Designing a minibinder against a putative transcriptional regulatory protein from Desulfurococcus

The surface that the binder covers on this putative transcriptional regulatory protein from Desulfurococcus is a helix and the loops at either end. The helix presents leucines and a tyrosine among polar side chains. The loop before it carries a lysine and an aspartate, and the loop after it an alanine and an arginine. The binder, 72 residues long, lays its first and second helices across this patch.

Target sequence: MKYGLLTEKQYLVLKYRAQGLTQEEIARILGISRSTIAVIEKSALRKIRMAEETIRLYRLLHAAGYIDIPAGTHMAEIPGMLIKKADELGIKLKGDFNLIYGQLRLLIGARVTRLPRYVRAVIHSDGSYEFYLLT

Starting binder sequence: SVEREIQDWFKFFRSFLKGLRKYARTDPEMFAYFAPVFRELLALFNRQYGEYMTEADKRTFASFKRQFAALQ

Here is the predicted structure of the unmutated complex.
Amino acid sequence: MKYGLLTEKQYLVLKYRAQGLTQEEIARILGISRSTIAVIEKSALRKIRMAEETIRLYRLLHAAGYIDIPAGTHMAEIPGMLIKKADELGIKLKGDFNLIYGQLRLLIGARVTRLPRYVRAVIHSDGSYEFYLLT
Amino acid sequence: SVEREIQDWFKFFRSFLKGLRKYARTDPEMFAYFAPVFRELLALFNRQYGEYMTEADKRTFASFKRQFAALQ
């Protein structure tokens, strides 16, 4: 399909939005109502979110390993847990303690001492990793 | 205490910046990967601790922003 999951009209609407045009401006260009542009955009963005989730699930199915980190785990312990798991899998992570910790802080927040809820950390054979909040 | 939390974050920022300076010279791909993370961490810190920073803390935080900007 020329535009993947998007219709041609959906692609054009997203393209103009990426260029900074308002829905009203796009309506004028395409000769349809602004409310119709809003519906097209909403539908297109829903397709984008679904595609992103599909890719995430596919990567999870092909993960080299998982580590489940319970709520209450001290934030500073988590990078070491991930590095240990990667070592057990024979995988060189694409990140050191600092990067792993920083990415975890972006997910969880700055003022939290202990993990507030369960997190799954996924390790891929290429050394990439991801954190998921599964509650 | 909130001031101890801020100082722990500053220690972390110093360590992260050291790594960024090294990668800026030796590993551009890792620098490109780490730099956006550091930018977002600075923003996160400012949102969560901005109202608690002393004048000295604000100067230290501004220094981290300048050091990061100098790498780009």

All structures and outcomes here come from computation, so they are plausible predictions that no measurement has confirmed. Each variant makes one mutation in the best design so far and is compared with that design.

1. F16, on the binder's first helix, rests against target N98 and L99. What happens when F16R replaces its aromatic ring with a long, positively charged side chain?

Result: A large predicted loss, so the starting design stays. The variant has no reliable placement on the target. A likely reason is that arginine removes a nonpolar partner for target L99 and brings a charge that is costly to bury.

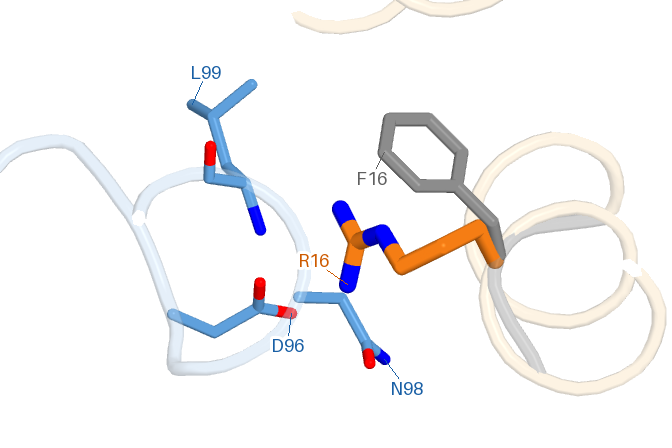
F16R is laid onto the earlier design's pose, with the old side chain gray, the new one orange, and target D96, N98 and L99 blue. Throughout, dashed lines are the polar contacts of just the one model drawn; the text goes by what most predictions agree on, which may be fewer bonds.

2. On the second helix, binder E40 lies against target L106. How does E40I fare, offering that leucine a branched hydrocarbon in place of an acid?

Result: The predicted loss is large, and E40 is kept. With the bound arrangement uncertain, there are no new contacts to explain it. Evidently, having a leucine as a neighbour does not by itself make a position suit isoleucine.

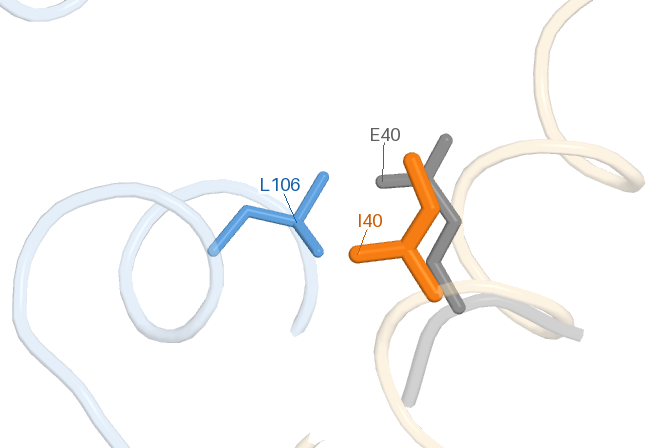
E40I is shown beside target L106.

3. Binder L44, a turn further along, touches target R105, L106, G109 and A110. What does the larger, aromatic side chain of L44Y do here?

Result: It brings a large predicted loss and leaves the binder's position unresolved, so leucine remains. The space where the target helix meets its loop may be too tight for a rigid ring tipped with a hydroxyl.

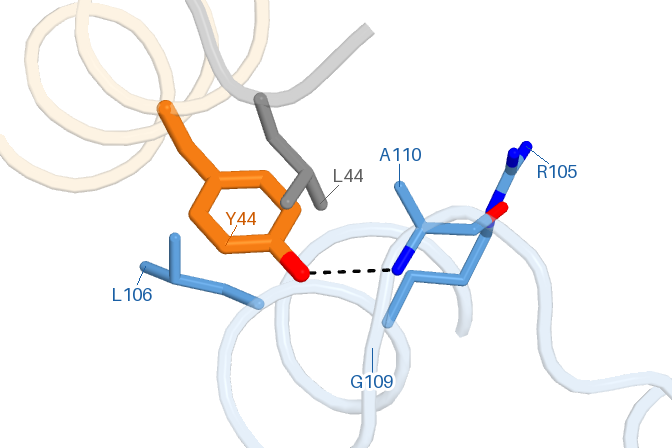
L44Y appears with target R105, L106, G109 and A110.

4. Consider binder F16 again, against target N98 and L99. Can the smaller, more polar ring of F16H stand in for phenylalanine?

Result: No, the predicted loss is large, and no dependable complex emerges. F16 stays. Since both histidine and arginine fare badly, the position probably needs a sizeable hydrophobic surface, and a ring alone is not enough.

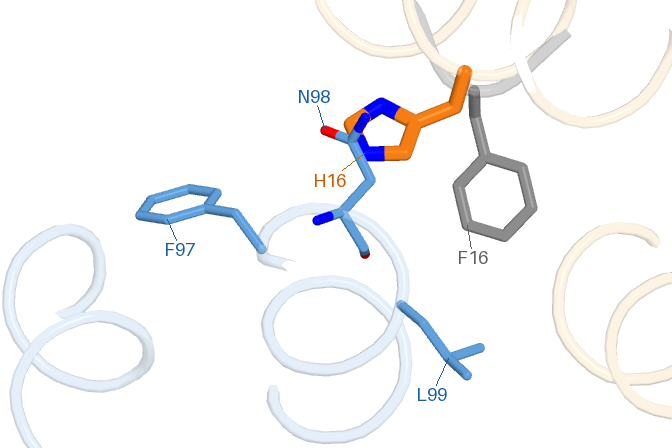
F16H is laid onto the earlier design's pose, near target F97, N98 and L99.

5. Binder F12, on the first helix, sits against target N98 and Y101. What follows when F12I keeps the side chain hydrophobic but trades the ring for a branched shape?

Result: A large predicted loss follows, without a trustworthy bound structure, and F12 is retained. Isoleucine presumably lacks the reach and flat face that let phenylalanine meet the target's asparagine and tyrosine.

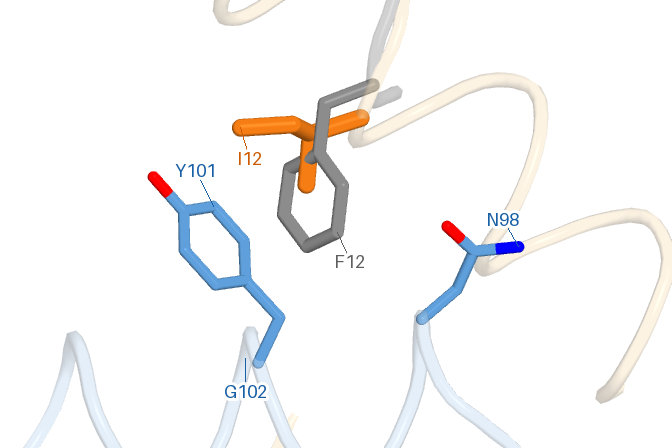
F12I is drawn with target N98, Y101 and G102.

6. Binder Q48, on the second helix, meets target loop residues A110 and R111. What is the effect of Q48T, which is still polar but shorter and branched?

Result: A predicted gain, and Q48T is carried forward. T48 touches the same target residues, while binder Y49 no longer packs against target A110. The contacts do not explain the gain, though a compact threonine may give up less freedom of motion than glutamine when it settles against the loop.

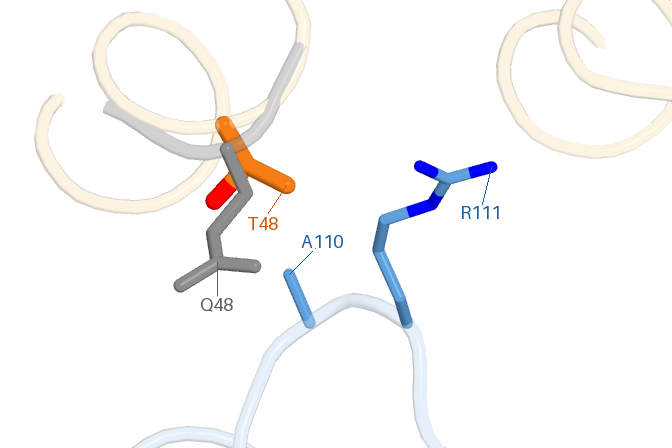
Q48T is shown next to target A110 and R111.

7. Early in the first helix, binder E5 forms a salt bridge with target R111. How does the design respond when E5Y exchanges that charge for an aromatic ring?

Result: The prediction is essentially unchanged, and E5 stays. Y5 lies against target T113 instead. Binder L44 picks up target G109, and binder Y49 shifts from target R111 to A110. Either the salt bridge contributes little, as is common for exposed charge pairs, or the new packing makes up for it.

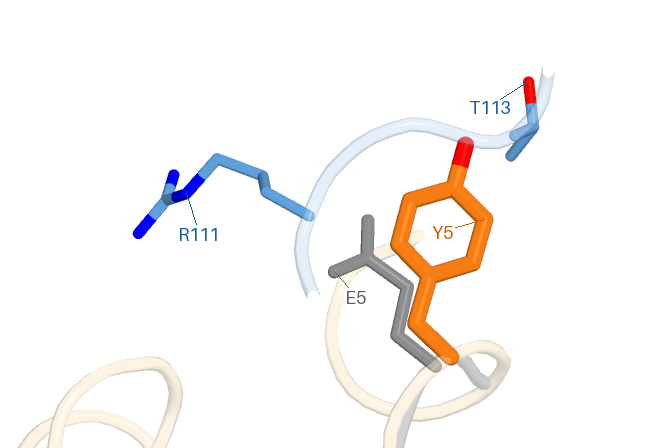
E5Y appears with target R111 and T113.

8. Binder L41, in the middle of the second helix, covers target G102 and L106. Does it matter if L41T makes this side chain smaller and partly polar?

Result: There is no clear predicted gain or loss, so L41 remains. T41 keeps the same partners. Elsewhere, binder Y33 reaches target K94, binder V37 meets target G102, and binder L44 meets target R105. These adjustments along the helix may compensate for the missing bulk.

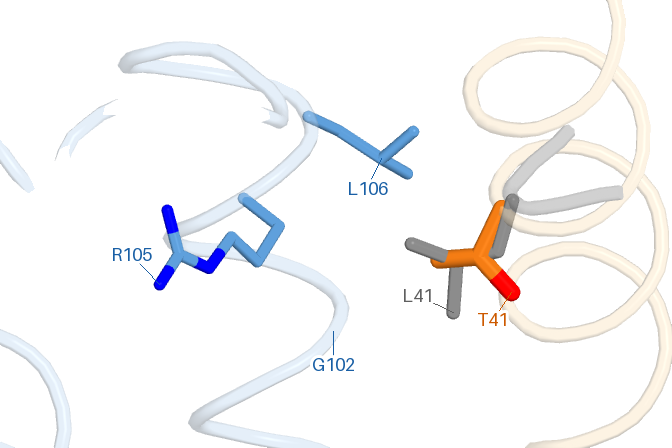
L41T is drawn with target G102, R105 and L106.

9. Binder S15, on the first helix, makes a hydrogen bond to target N98. What comes of S15Q, which places a polar group on a longer arm?

Result: The variant comes out about level, and serine is kept. Q15 only grazes target N98, while binder Y33 gains contact with target K94. The hydrogen bond therefore seems dispensable, unlike the neighbouring binder phenylalanines that rest on the same asparagine.

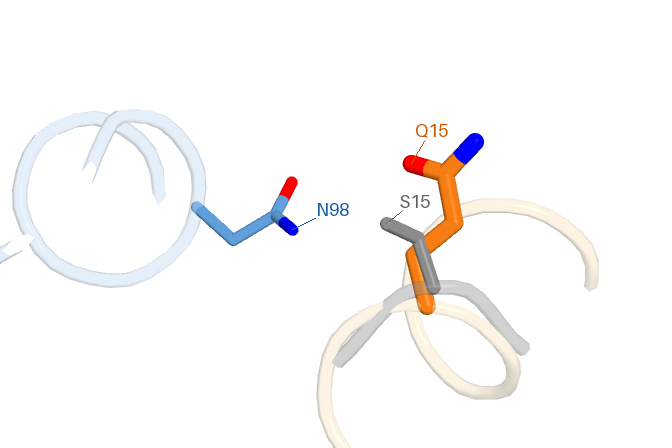
S15Q is shown beside target N98.

10. Binder V2, at the start of the first helix, scarcely reaches target R111. What does the broad ring system of V2W change?

Result: Nothing appreciable in the predicted outcome, and the mutation is not kept. W2 does lie against target R111, but binder Y49 loses its own contact with that arginine. One aromatic partner may simply be replacing another.

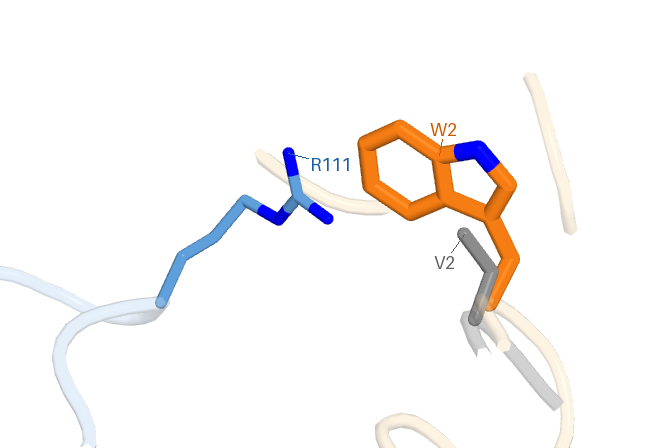
V2W appears next to target R111.

11. Binder Y33, early in the second helix, leans on target L99. How does Y33L, a smaller and wholly nonpolar side chain, compare?

Result: This variant gives a predicted gain and becomes the best design so far, carrying Y33L along with Q48T. L33 keeps the contact with target L99 and also touches target K94. Leucine may fit more easily between the target's leucine and the hydrocarbon stem of its lysine.

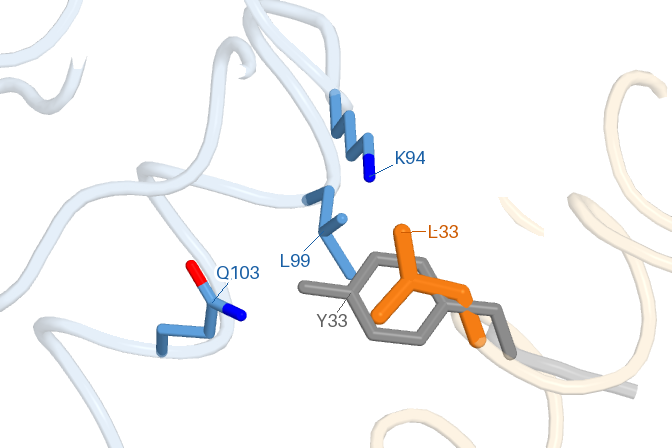
Y33L is drawn with target K94, L99 and Q103.

12. Next door, binder F34 now contacts target G95, D96 and L99. What happens when F34I puts a branched hydrocarbon in place of the ring?

Result: The prediction holds about steady, so the mutation is set aside. I34 touches only target L99, and binder L33 loses its contacts with target K94 and L99. That this packing can go at no evident cost suggests the ring offers little net benefit.

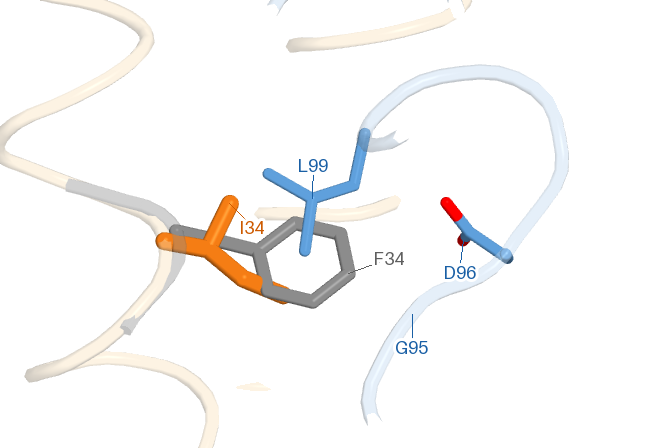
F34I is shown with target G95, D96 and L99.

13. Toward the other end of the second helix, binder Y49 lies against target R111. What does Y49R do by substituting a flexible, charged side chain?

Result: It causes a large predicted loss, and the binder can no longer be placed with confidence. Y49 stays. An aromatic ring is a good partner for arginine, whereas a second positive charge probably repels target R111.

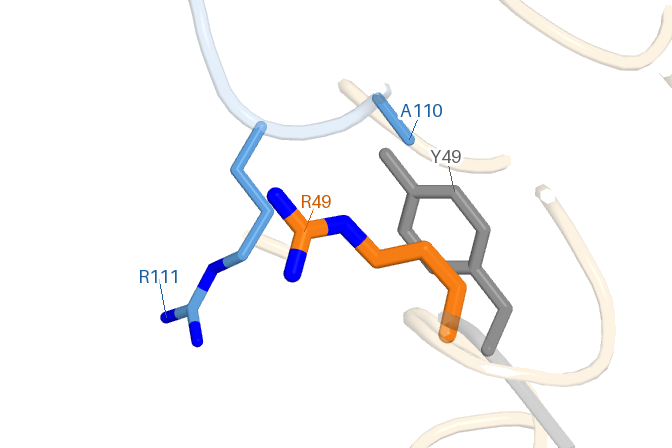
Y49R appears beside target A110 and R111.

14. Binder E40 still rests on target L106. What if E40R reverses its charge while keeping a long side chain?

Result: Neither a gain nor a loss is predicted, and glutamate remains. R40 touches target L106 as well, so the sign of the charge seems unimportant. Glutamate and arginine both offer a flexible hydrocarbon stem with a tip that can face water, which may be what isoleucine lacks here.

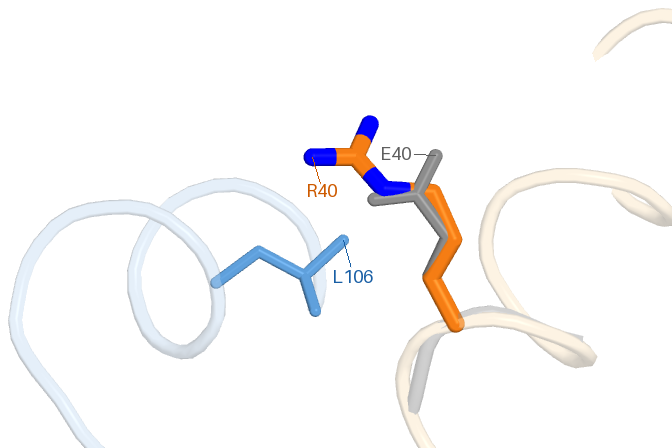
E40R is drawn next to target L106.

15. Binder W9, on the first helix, presses against target R105 and A110 and makes a hydrogen bond to the backbone of A110. How does the smaller, purely hydrocarbon side chain of W9L fare?

Result: The outcome is a large predicted loss with no well-defined complex, and W9 is kept. Leucine can neither donate that hydrogen bond nor cover as much surface. Either could matter, and this mutation does not separate them.

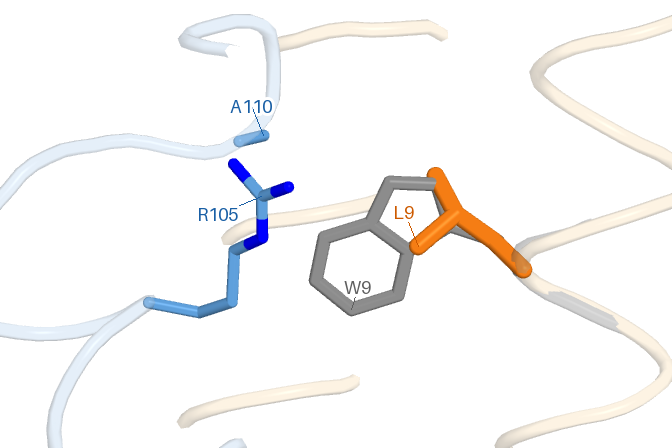
W9L is laid onto the earlier design's pose, beside target R105 and A110.

16. Return to binder F34, against target G95, D96 and L99. What is the effect of F34S, which leaves a small, polar side chain there?

Result: A predicted gain, and F34S is carried forward. S34 only brushes target L99, and binder L33 loses contact with that leucine. However, binder Y23 now packs against target D96 and forms a hydrogen bond to it, while binder M30 meets target G95. Removing bulk plausibly lets these residues approach the loop. Isoleucine may still be too large to allow this, which would fit its neutral outcome.

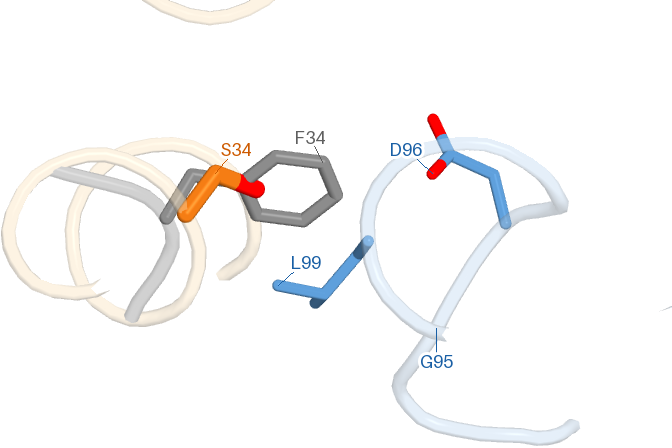
F34S is shown with target G95, D96 and L99.

The best design overall combines Y33L, F34S and Q48T. It shows a large predicted gain over the start, and its interface is modelled with confidence.

Final binder sequence: SVEREIQDWFKFFRSFLKGLRKYARTDPEMFALSAPVFRELLALFNRTYGEYMTEADKRTFASFKRQFAALQ

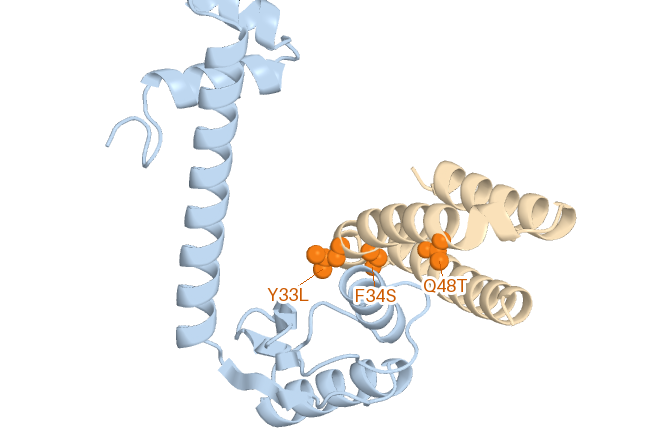
The whole final complex is shown with the target pale blue, the binder pale orange, and the side chains changed by Y33L, F34S and Q48T as orange spheres.

What, then, does this target want from a binder? The predictions favor a row of aromatic side chains on the binder's first helix: W9 against target R105 and A110, F12 against target N98, Y101 and G102, and F16 against target N98 and L99. On the second helix they favor leucine at 44, beside target L106 and A110, and tyrosine at 49, against target R111. Binder V37 and L41 add nonpolar cover over the target helix, although position 41 also accepts threonine.

Near the target's loops, the predictions favor smaller binder side chains: threonine at 48, leucine at 33 and serine at 34. In that setting, binder Y23 and M30 reach the loop from target K94 to D96, and binder E29 forms a salt bridge with target K94. Binder position 40 suits a long, charged side chain of either sign, while positions 2, 5 and 15 tolerate the mutations tried without benefiting from them.

The predictions argue against polar or charged replacements for binder F16, smaller aliphatic side chains in place of W9 or F12, isoleucine at 40, a bulky ring at 44, and a positive charge at 49 facing target R111.